# Reviewing a nanobody against an AraC/XylS-type helix-turn-helix protein

The target is an HTH araC/xylS-type domain-containing protein from Flavobacteriaceae, possibly a single domain of it.

Target sequence: MIKKGIKEHKVTLTPEDIQIIRDVHDMIINNLDKDLPTLQDLARQKGTNEYKLKYGFKQIYGTTIFRFLIRERLRMARTLIQHSSLTIKQIIQMTGFKSKTHFSRAFKDKYGMSPTDLRL

Starting nanobody: QVQLVETGGGSVQAGDSLTLSCAASERNLLNRFVGWYRQVPGKEREPVAALSRNGASTNYADSVEGRFTISRDNAKNTMYLRMSSLKPEDTAVYYCAALSLTSSGEWLLYWGQGTQVTVSS

A model of the two together, with the target as the first chain:
Amino acid sequence: MIKKGIKEHKVTLTPEDIQIIRDVHDMIINNLDKDLPTLQDLARQKGTNEYKLKYGFKQIYGTTIFRFLIRERLRMARTLIQHSSLTIKQIIQMTGFKSKTHFSRAFKDKYGMSPTDLRL
Amino acid sequence: QVQLVETGGGSVQAGDSLTLSCAASERNLLNRFVGWYRQVPGKEREPVAALSRNGASTNYADSVEGRFTISRDNAKNTMYLRMSSLKPEDTAVYYCAALSLTSSGEWLLYWGQGTQVTVSS
Repeated sequence: MIKKGIKEHKVTLTPEDIQIIRDVHDMIINNLDKDLPTLQDLARQKGTNEYKLKYGFKQIYGTTIFRFLIRERLRMARTLIQHSSLTIKQIIQMTGFKSKTHFSRAFKDKYGMSPTDLRL
Repeated sequence: QVQLVETGGGSVQAGDSLTLSCAASERNLLNRFVGWYRQVPGKEREPVAALSRNGASTNYADSVEGRFTISRDNAKNTMYLRMSSLKPEDTAVYYCAALSLTSSGEWLLYWGQGTQVTVSS
């Protein structure tokens, strides 16, 4: 009730636009360990524009492309921490994070504990 | 259903070579993180070798580096562990593992059933 007025950036999407955005989502999931192309390059590769891609993705998936990538990398890392014997260094490398500092901060922000603490 | 099947285990002499294979029932399963683990009875399962997507990043346990090679053949949907200069301490059950995203949105680590490798002095 009191959360009315949250501003959303609505974009009109054709069925073709929606499929392109779903293809981007799937591409991210299938390539979590790789650098994400720039928004410009990704829009060109998929035959769309940056506006539709940026705001369309957020409209369909409720988050930005970059936040989605980080979220899924962290979720994959959590599984590896809990169920593999890989070192934290190995997991960082395999999930596409560029630094231990960034990984540890993002992981703690999302899960409330450090990667090492989860392994307990 | 997702299945991983190891083959190629057996009994060999110290110094011999052996190649393990891991076939996956789903093509996308081996497109992401894949790895080999081993377990000696009474010990925890330990990582041996791991391969990122496209084979660009490999990681090996110190005890096997230089002797073991992980590789992947996407056309055959199969992962390999080539083991050379085998030692008695390499005796273990070897498991392949793959990380995949379920339809419910969870990342799961899938395991094979294991294949025994025994290295005699």

The site combines a largely hydrophobic surface (target M76, T79, L80, L86 and M94) with a more polar stretch from target I29 to K34. Numbering is sequential along each chain and follows no antibody scheme. All structures are modelled, and each effect on binding comes from a computed interface score rather than an experiment.

## 1. G105->P

In CDR3, G105 hydrogen-bonds through its backbone to target R75. The variant is inferior to the starting design by the score and has no reliable pose. Proline may disallow the backbone shape this bond needs.

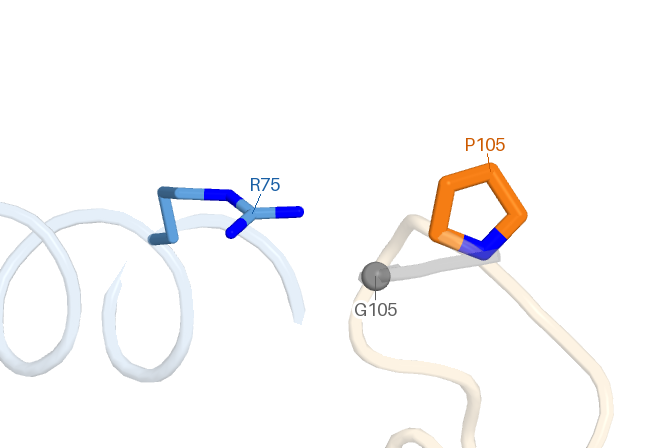
G105->P beside target R75, with the old residue in gray, the new one in orange and target residues in blue. Throughout, dashed lines are the polar contacts of just the one model drawn; a bond that most other predictions lack is treated as absent in the text.

## 2. R32->T + R53->L + L101->E

Binder R32 hydrogen-bonds to target N30, binder R53 bonds to target N30, N31 and D33, and binder L101 rests against target I29. By the score, the combination is far inferior. It cannot be placed with confidence, and either lost hydrogen bonds or a charge beside target I29 could be responsible.

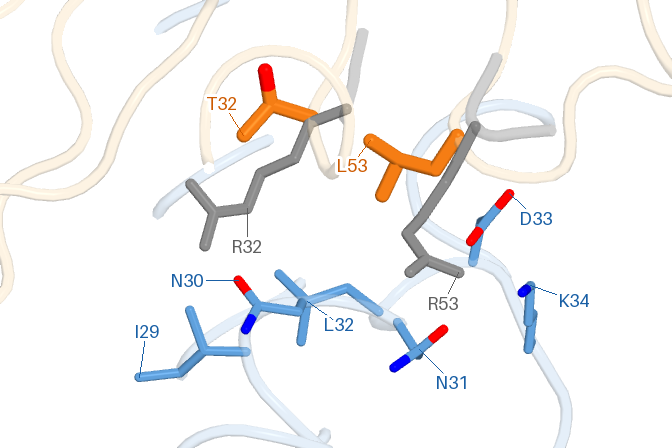
R53->L and R32->T beside target I29 through K34.

## 3. L99->Y + G105->K + L109->I

Within CDR3, L99 sits against target M76, T79 and L80, G105 bonds to target R75, and L109 contacts target H83 and S84. The result is far inferior by the score, with no dependable pose. Tyrosine may crowd the helix, though its effect is not isolated.

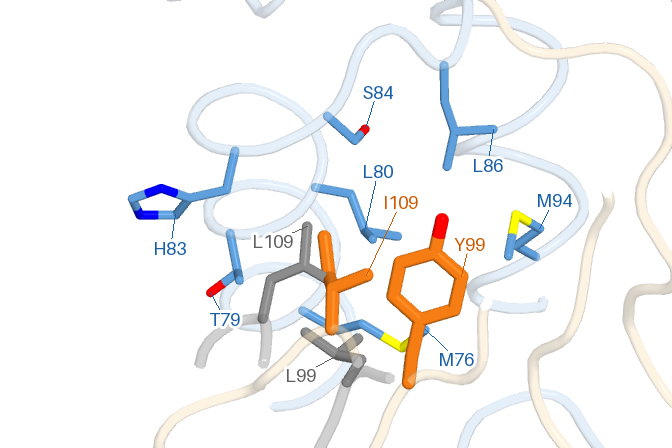
L99->Y and L109->I with target M76, T79, L80, H83 and S84.

## 4. R53->K + L99->Y

R53 in CDR2 bonds to the target's polar stretch, while binder L99 lies on the helix carrying target M76. This pair is far inferior by the score, and its placement is uncertain. Lysine keeps the charge but may not reproduce arginine's hydrogen bonds, and tyrosine may fit poorly.

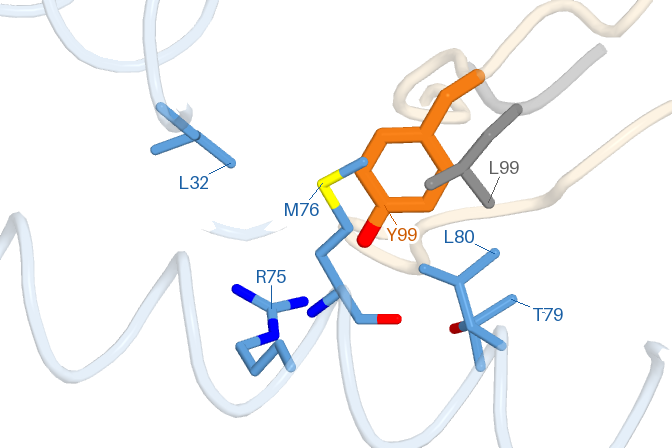
L99->Y among target L32, R75, M76, T79 and L80.

## 5. A50->S + N59->W + L109->G

In CDR2, A50 touches target M94 and N59 touches target Q90 and M94. Binder L109 covers target H83 and S84. The score rates the variant far inferior, and no trustworthy pose emerges. Added bulk at binder position 59 and lost packing at 109 are both plausible causes.

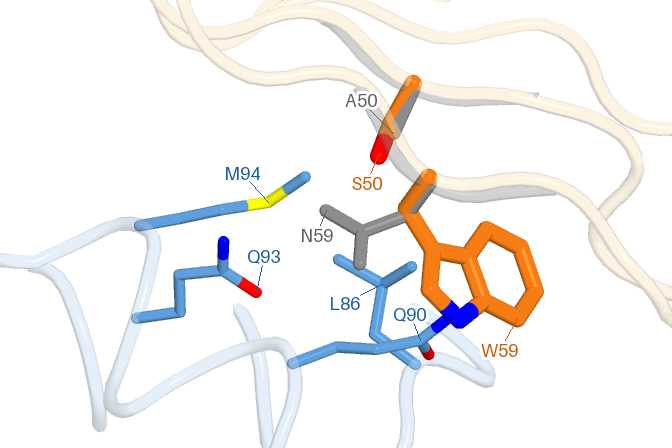
N59->W and A50->S, overlaid on the earlier pose, with target L86, Q90, Q93 and M94.

## 6. F33->T + L99->K

F33 in CDR1 nestles against target L80, L86 and M94, sharing L80 with binder L99. Replacing both is far inferior by the score and leaves the pose unresolved. A small polar residue and a charged one probably match this hydrophobic patch badly.

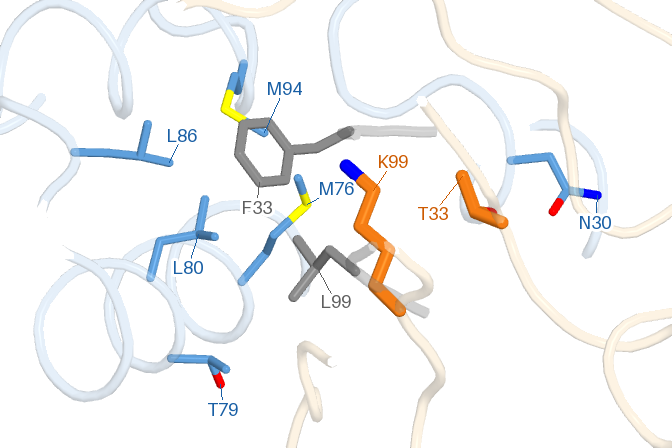
L99->K and F33->T near target M76, T79, L80, L86 and M94.

## 7. L99->W

Only binder L99, which contacts target M76, T79 and L80, changes here. Tryptophan proves far inferior by the score, without a convincing pose. Hydrophobicity alone seems insufficient, and the indole ring is probably too large.

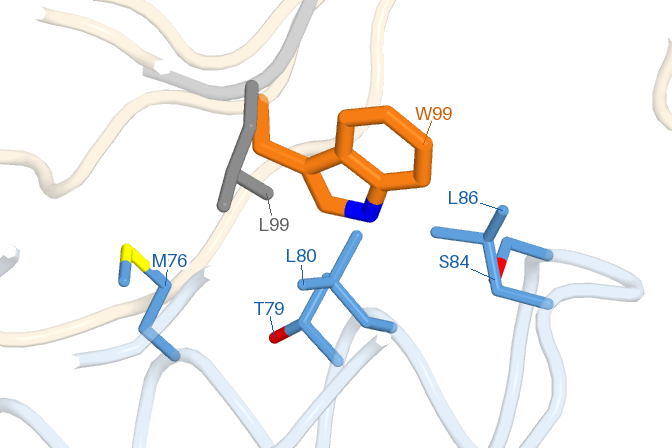
L99->W, overlaid on the earlier pose, with target M76, T79, L80, S84 and L86.

## 8. R53->N + L99->H

Binder R53 reaches target N30, N31 and D33, and binder L99 meets the helix at target M76. The variant is far inferior by the score, and its contacts cannot be assigned. Histidine's polar ring may suit the helix poorly, although asparagine's shorter reach could also matter.

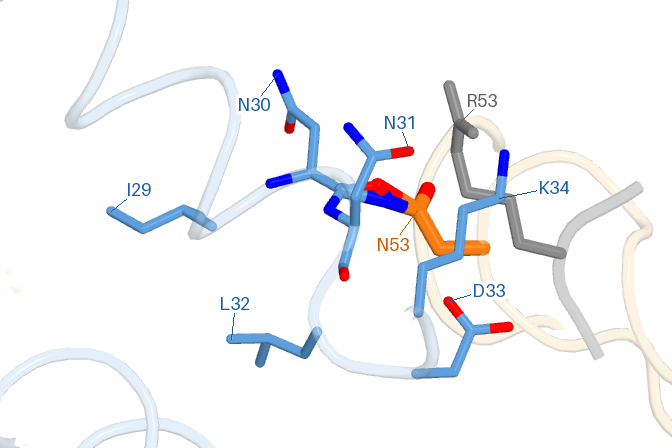
R53->N alongside target I29 through K34.

## 9. N59->V + L99->G

Binder N59 lies against target Q90 and M94, and binder L99 against target M76, T79 and L80. By the score this pair is far inferior, so the starting design remains the best so far. No pose is reliable, but glycine would plausibly leave a cavity where leucine sits.

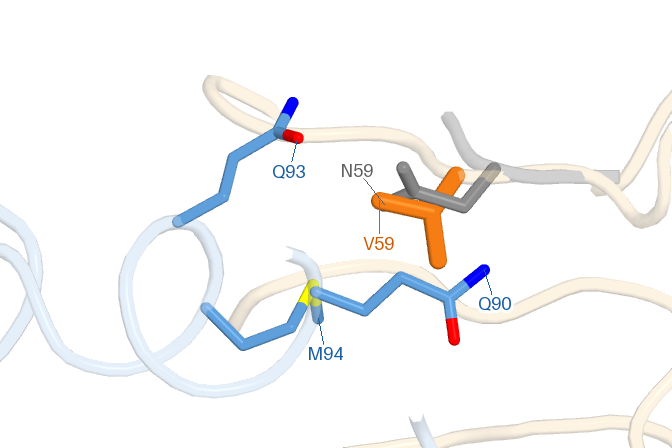
N59->V facing target Q90, Q93 and M94.

## 10. L30->N

L30 in CDR1 has no consistent contact with the target. The substitution is far superior by the score and is carried forward.

The new asparagine rests on target I29 and hydrogen-bonds to its backbone, which probably anchors CDR1 at the end of that helix. Elsewhere, binder V34 takes over contact with target M94 from binder F33 and A50, and binder R53 is no longer near the like charge of target K34.

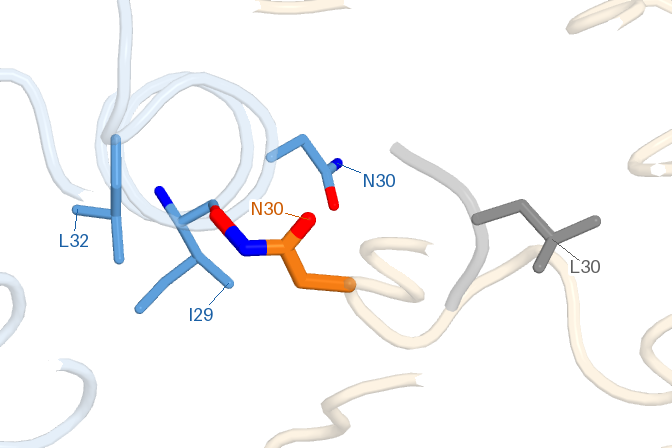
L30->N with target I29, N30 and L32, the old binder overlaid on the new pose.

## 11. V34->M

V34 in CDR1 now touches target M94. Methionine is far inferior by the score to the best design so far and is dropped. It makes no lasting target contact, while binder F33 gains packing against target L80, L86 and M94. The longer side chain may disturb how CDR1 sits.

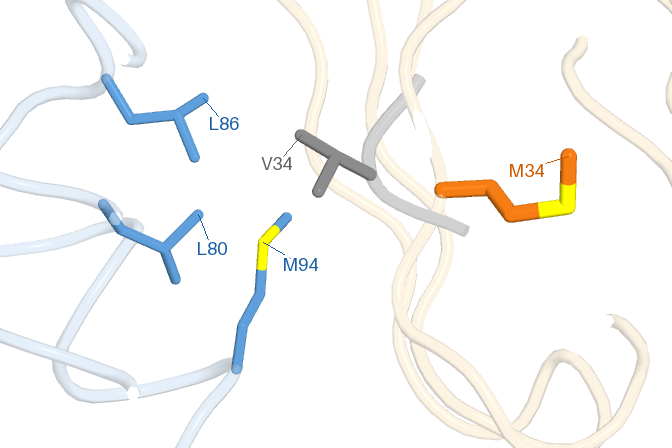
V34->M near target L80, L86 and M94.

## 12. R53->G + N54->S

In CDR2 of the best design so far, R53 lies near the positive charge of target K98, and the N54 backbone bonds to target D33. The variant is superior by the score, and both substitutions are kept.

The pose shifts. Binder S54 retains the backbone bond, adds a side-chain bond to target D33 and leans on target K34, while binder G53 only grazes D33. Binder N31 gains contact with target N30, binder F33 gains target L80 and L86, and binder V34 leaves target M94. Reduced repulsion and the new hydroxyl bond may both contribute.

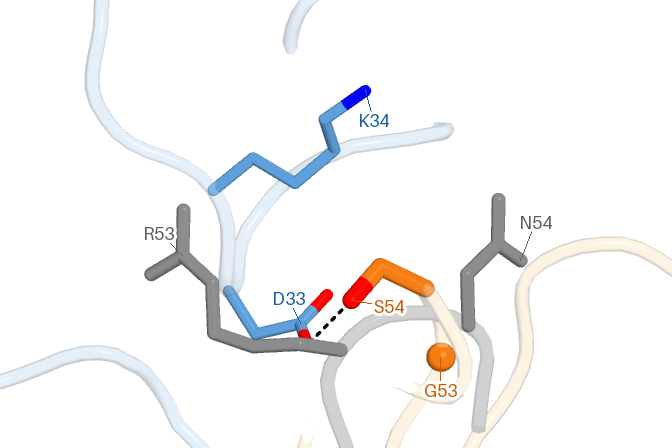
R53->G and N54->S with target D33 and K34, the old binder overlaid on the new pose.

## 13. R32->Y + S57->N + L108->I

Binder R32 bonds to target N30 and the backbone of target I29. S57 in CDR2 contacts target Q93 and M94, and L108 in CDR3 brushes target T79. The variant is roughly equivalent by the score and is not adopted.

Tyrosine bonds to the target backbone from I29 to L32 and touches target N30 and M76. However, binder N57 lacks the contact with target M94, and binder F33 loses target L80 and L86. Gains and losses may cancel.

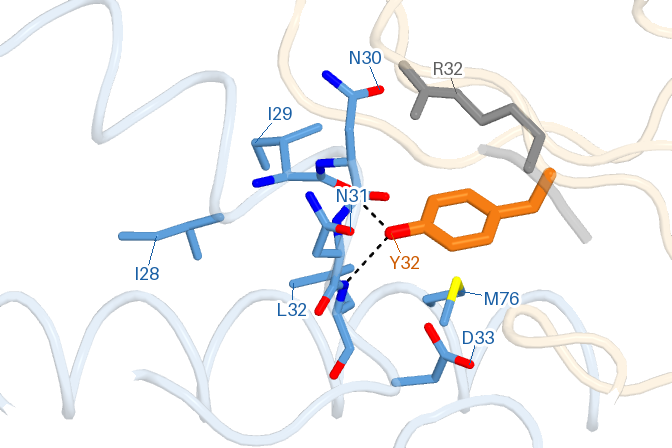
R32->Y beside target I28 through D33 and M76.

## 14. T58->I + L99->F

T58 in CDR2 skims target Q93 and M94, while binder L99 sits on target M76, T79 and L80. The pair comes out far inferior by the score. Phenylalanine meets the same residues as leucine, and isoleucine remains marginal, so the contacts do not explain the drop. A poorly fitting ring would be consistent with variant 7.

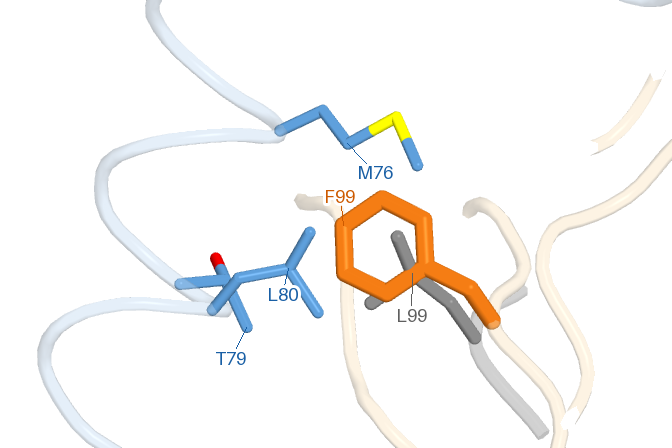
L99->F against target M76, T79 and L80.

## 15. F33->S

Binder F33 covers target L80, L86 and M94. Serine is inferior by the score. It only grazes target M76 and M94, and binder R32 loses its bond to the target I29 backbone. The ring probably both fills the patch and steadies CDR1.

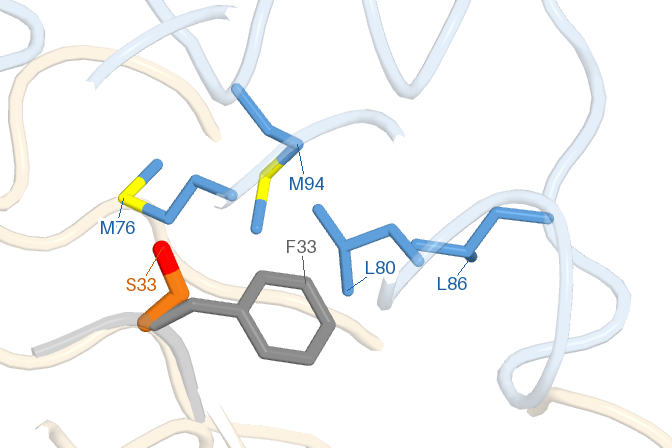
F33->S with target M76, L80, L86 and M94.

## 16. R32->N + L99->I + L108->V

Binder R32 bonds to target I29 and N30, binder L99 contacts target M76, T79 and L80, and binder L108 lightly touches target T79. By the score, this variant is superior to variant 12 and replaces it.

Binder N32 bonds to the backbone of target I29 and L32 and fits against target L32 and M76. Binder I99 and V108 keep their predecessors' contacts. The short amide may suit this backbone well, but no substitution here is tested alone.

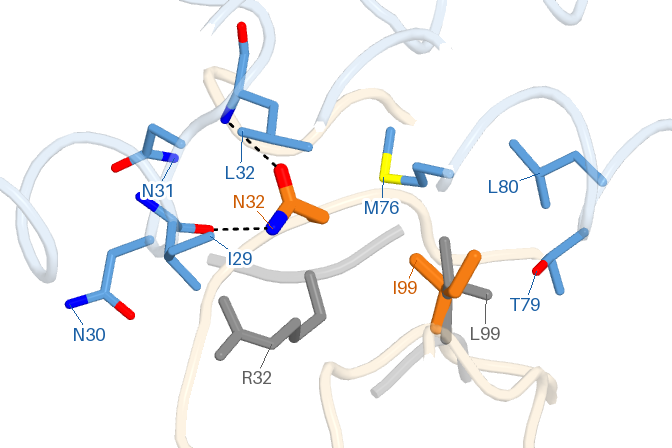
R32->N and L99->I with target I29 through L32, M76, T79 and L80.

## What the target wants from a binder

The best design overall carries L30->N + R32->N + R53->G + N54->S + L99->I + L108->V and is far superior to the start by the score, with a confidently predicted interface.

Final sequence: QVQLVETGGGSVQAGDSLTLSCAASERNLNNNFVGWYRQVPGKEREPVAALSGSGASTNYADSVEGRFTISRDNAKNTMYLRMSSLKPEDTAVYYCAAISLTSSGEWVLYWGQGTQVTVSS

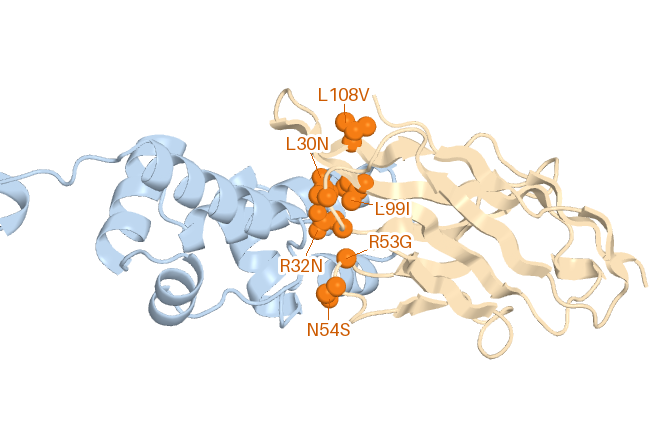
The whole final complex, with the target pale blue, the binder pale orange and side chains that differ from the start as orange spheres.

The predictions favor a closely fitted hydrophobic center: aromatic binder F33 over target L80, L86 and M94, and leucine or isoleucine at binder position 99 against target M76, T79 and L80. Binder W107, never varied, spans target I29, L32, R75 and M76 and bonds to target E72 and T79. Binder L101 and L109 add flanking contacts.

Along target I29 to K34, the predictions favor short, neutral hydrogen-bonding side chains. Asparagine at binder position 30 has the clearest support, while binder N32 and the G53 and S54 pair are supported only in combination.

They disfavor proline at binder position 105, methionine at 34, serine at 33 and tryptophan at 99. Other rings, lysine and glycine at 99 also look unfavorable, though each appears only alongside other substitutions.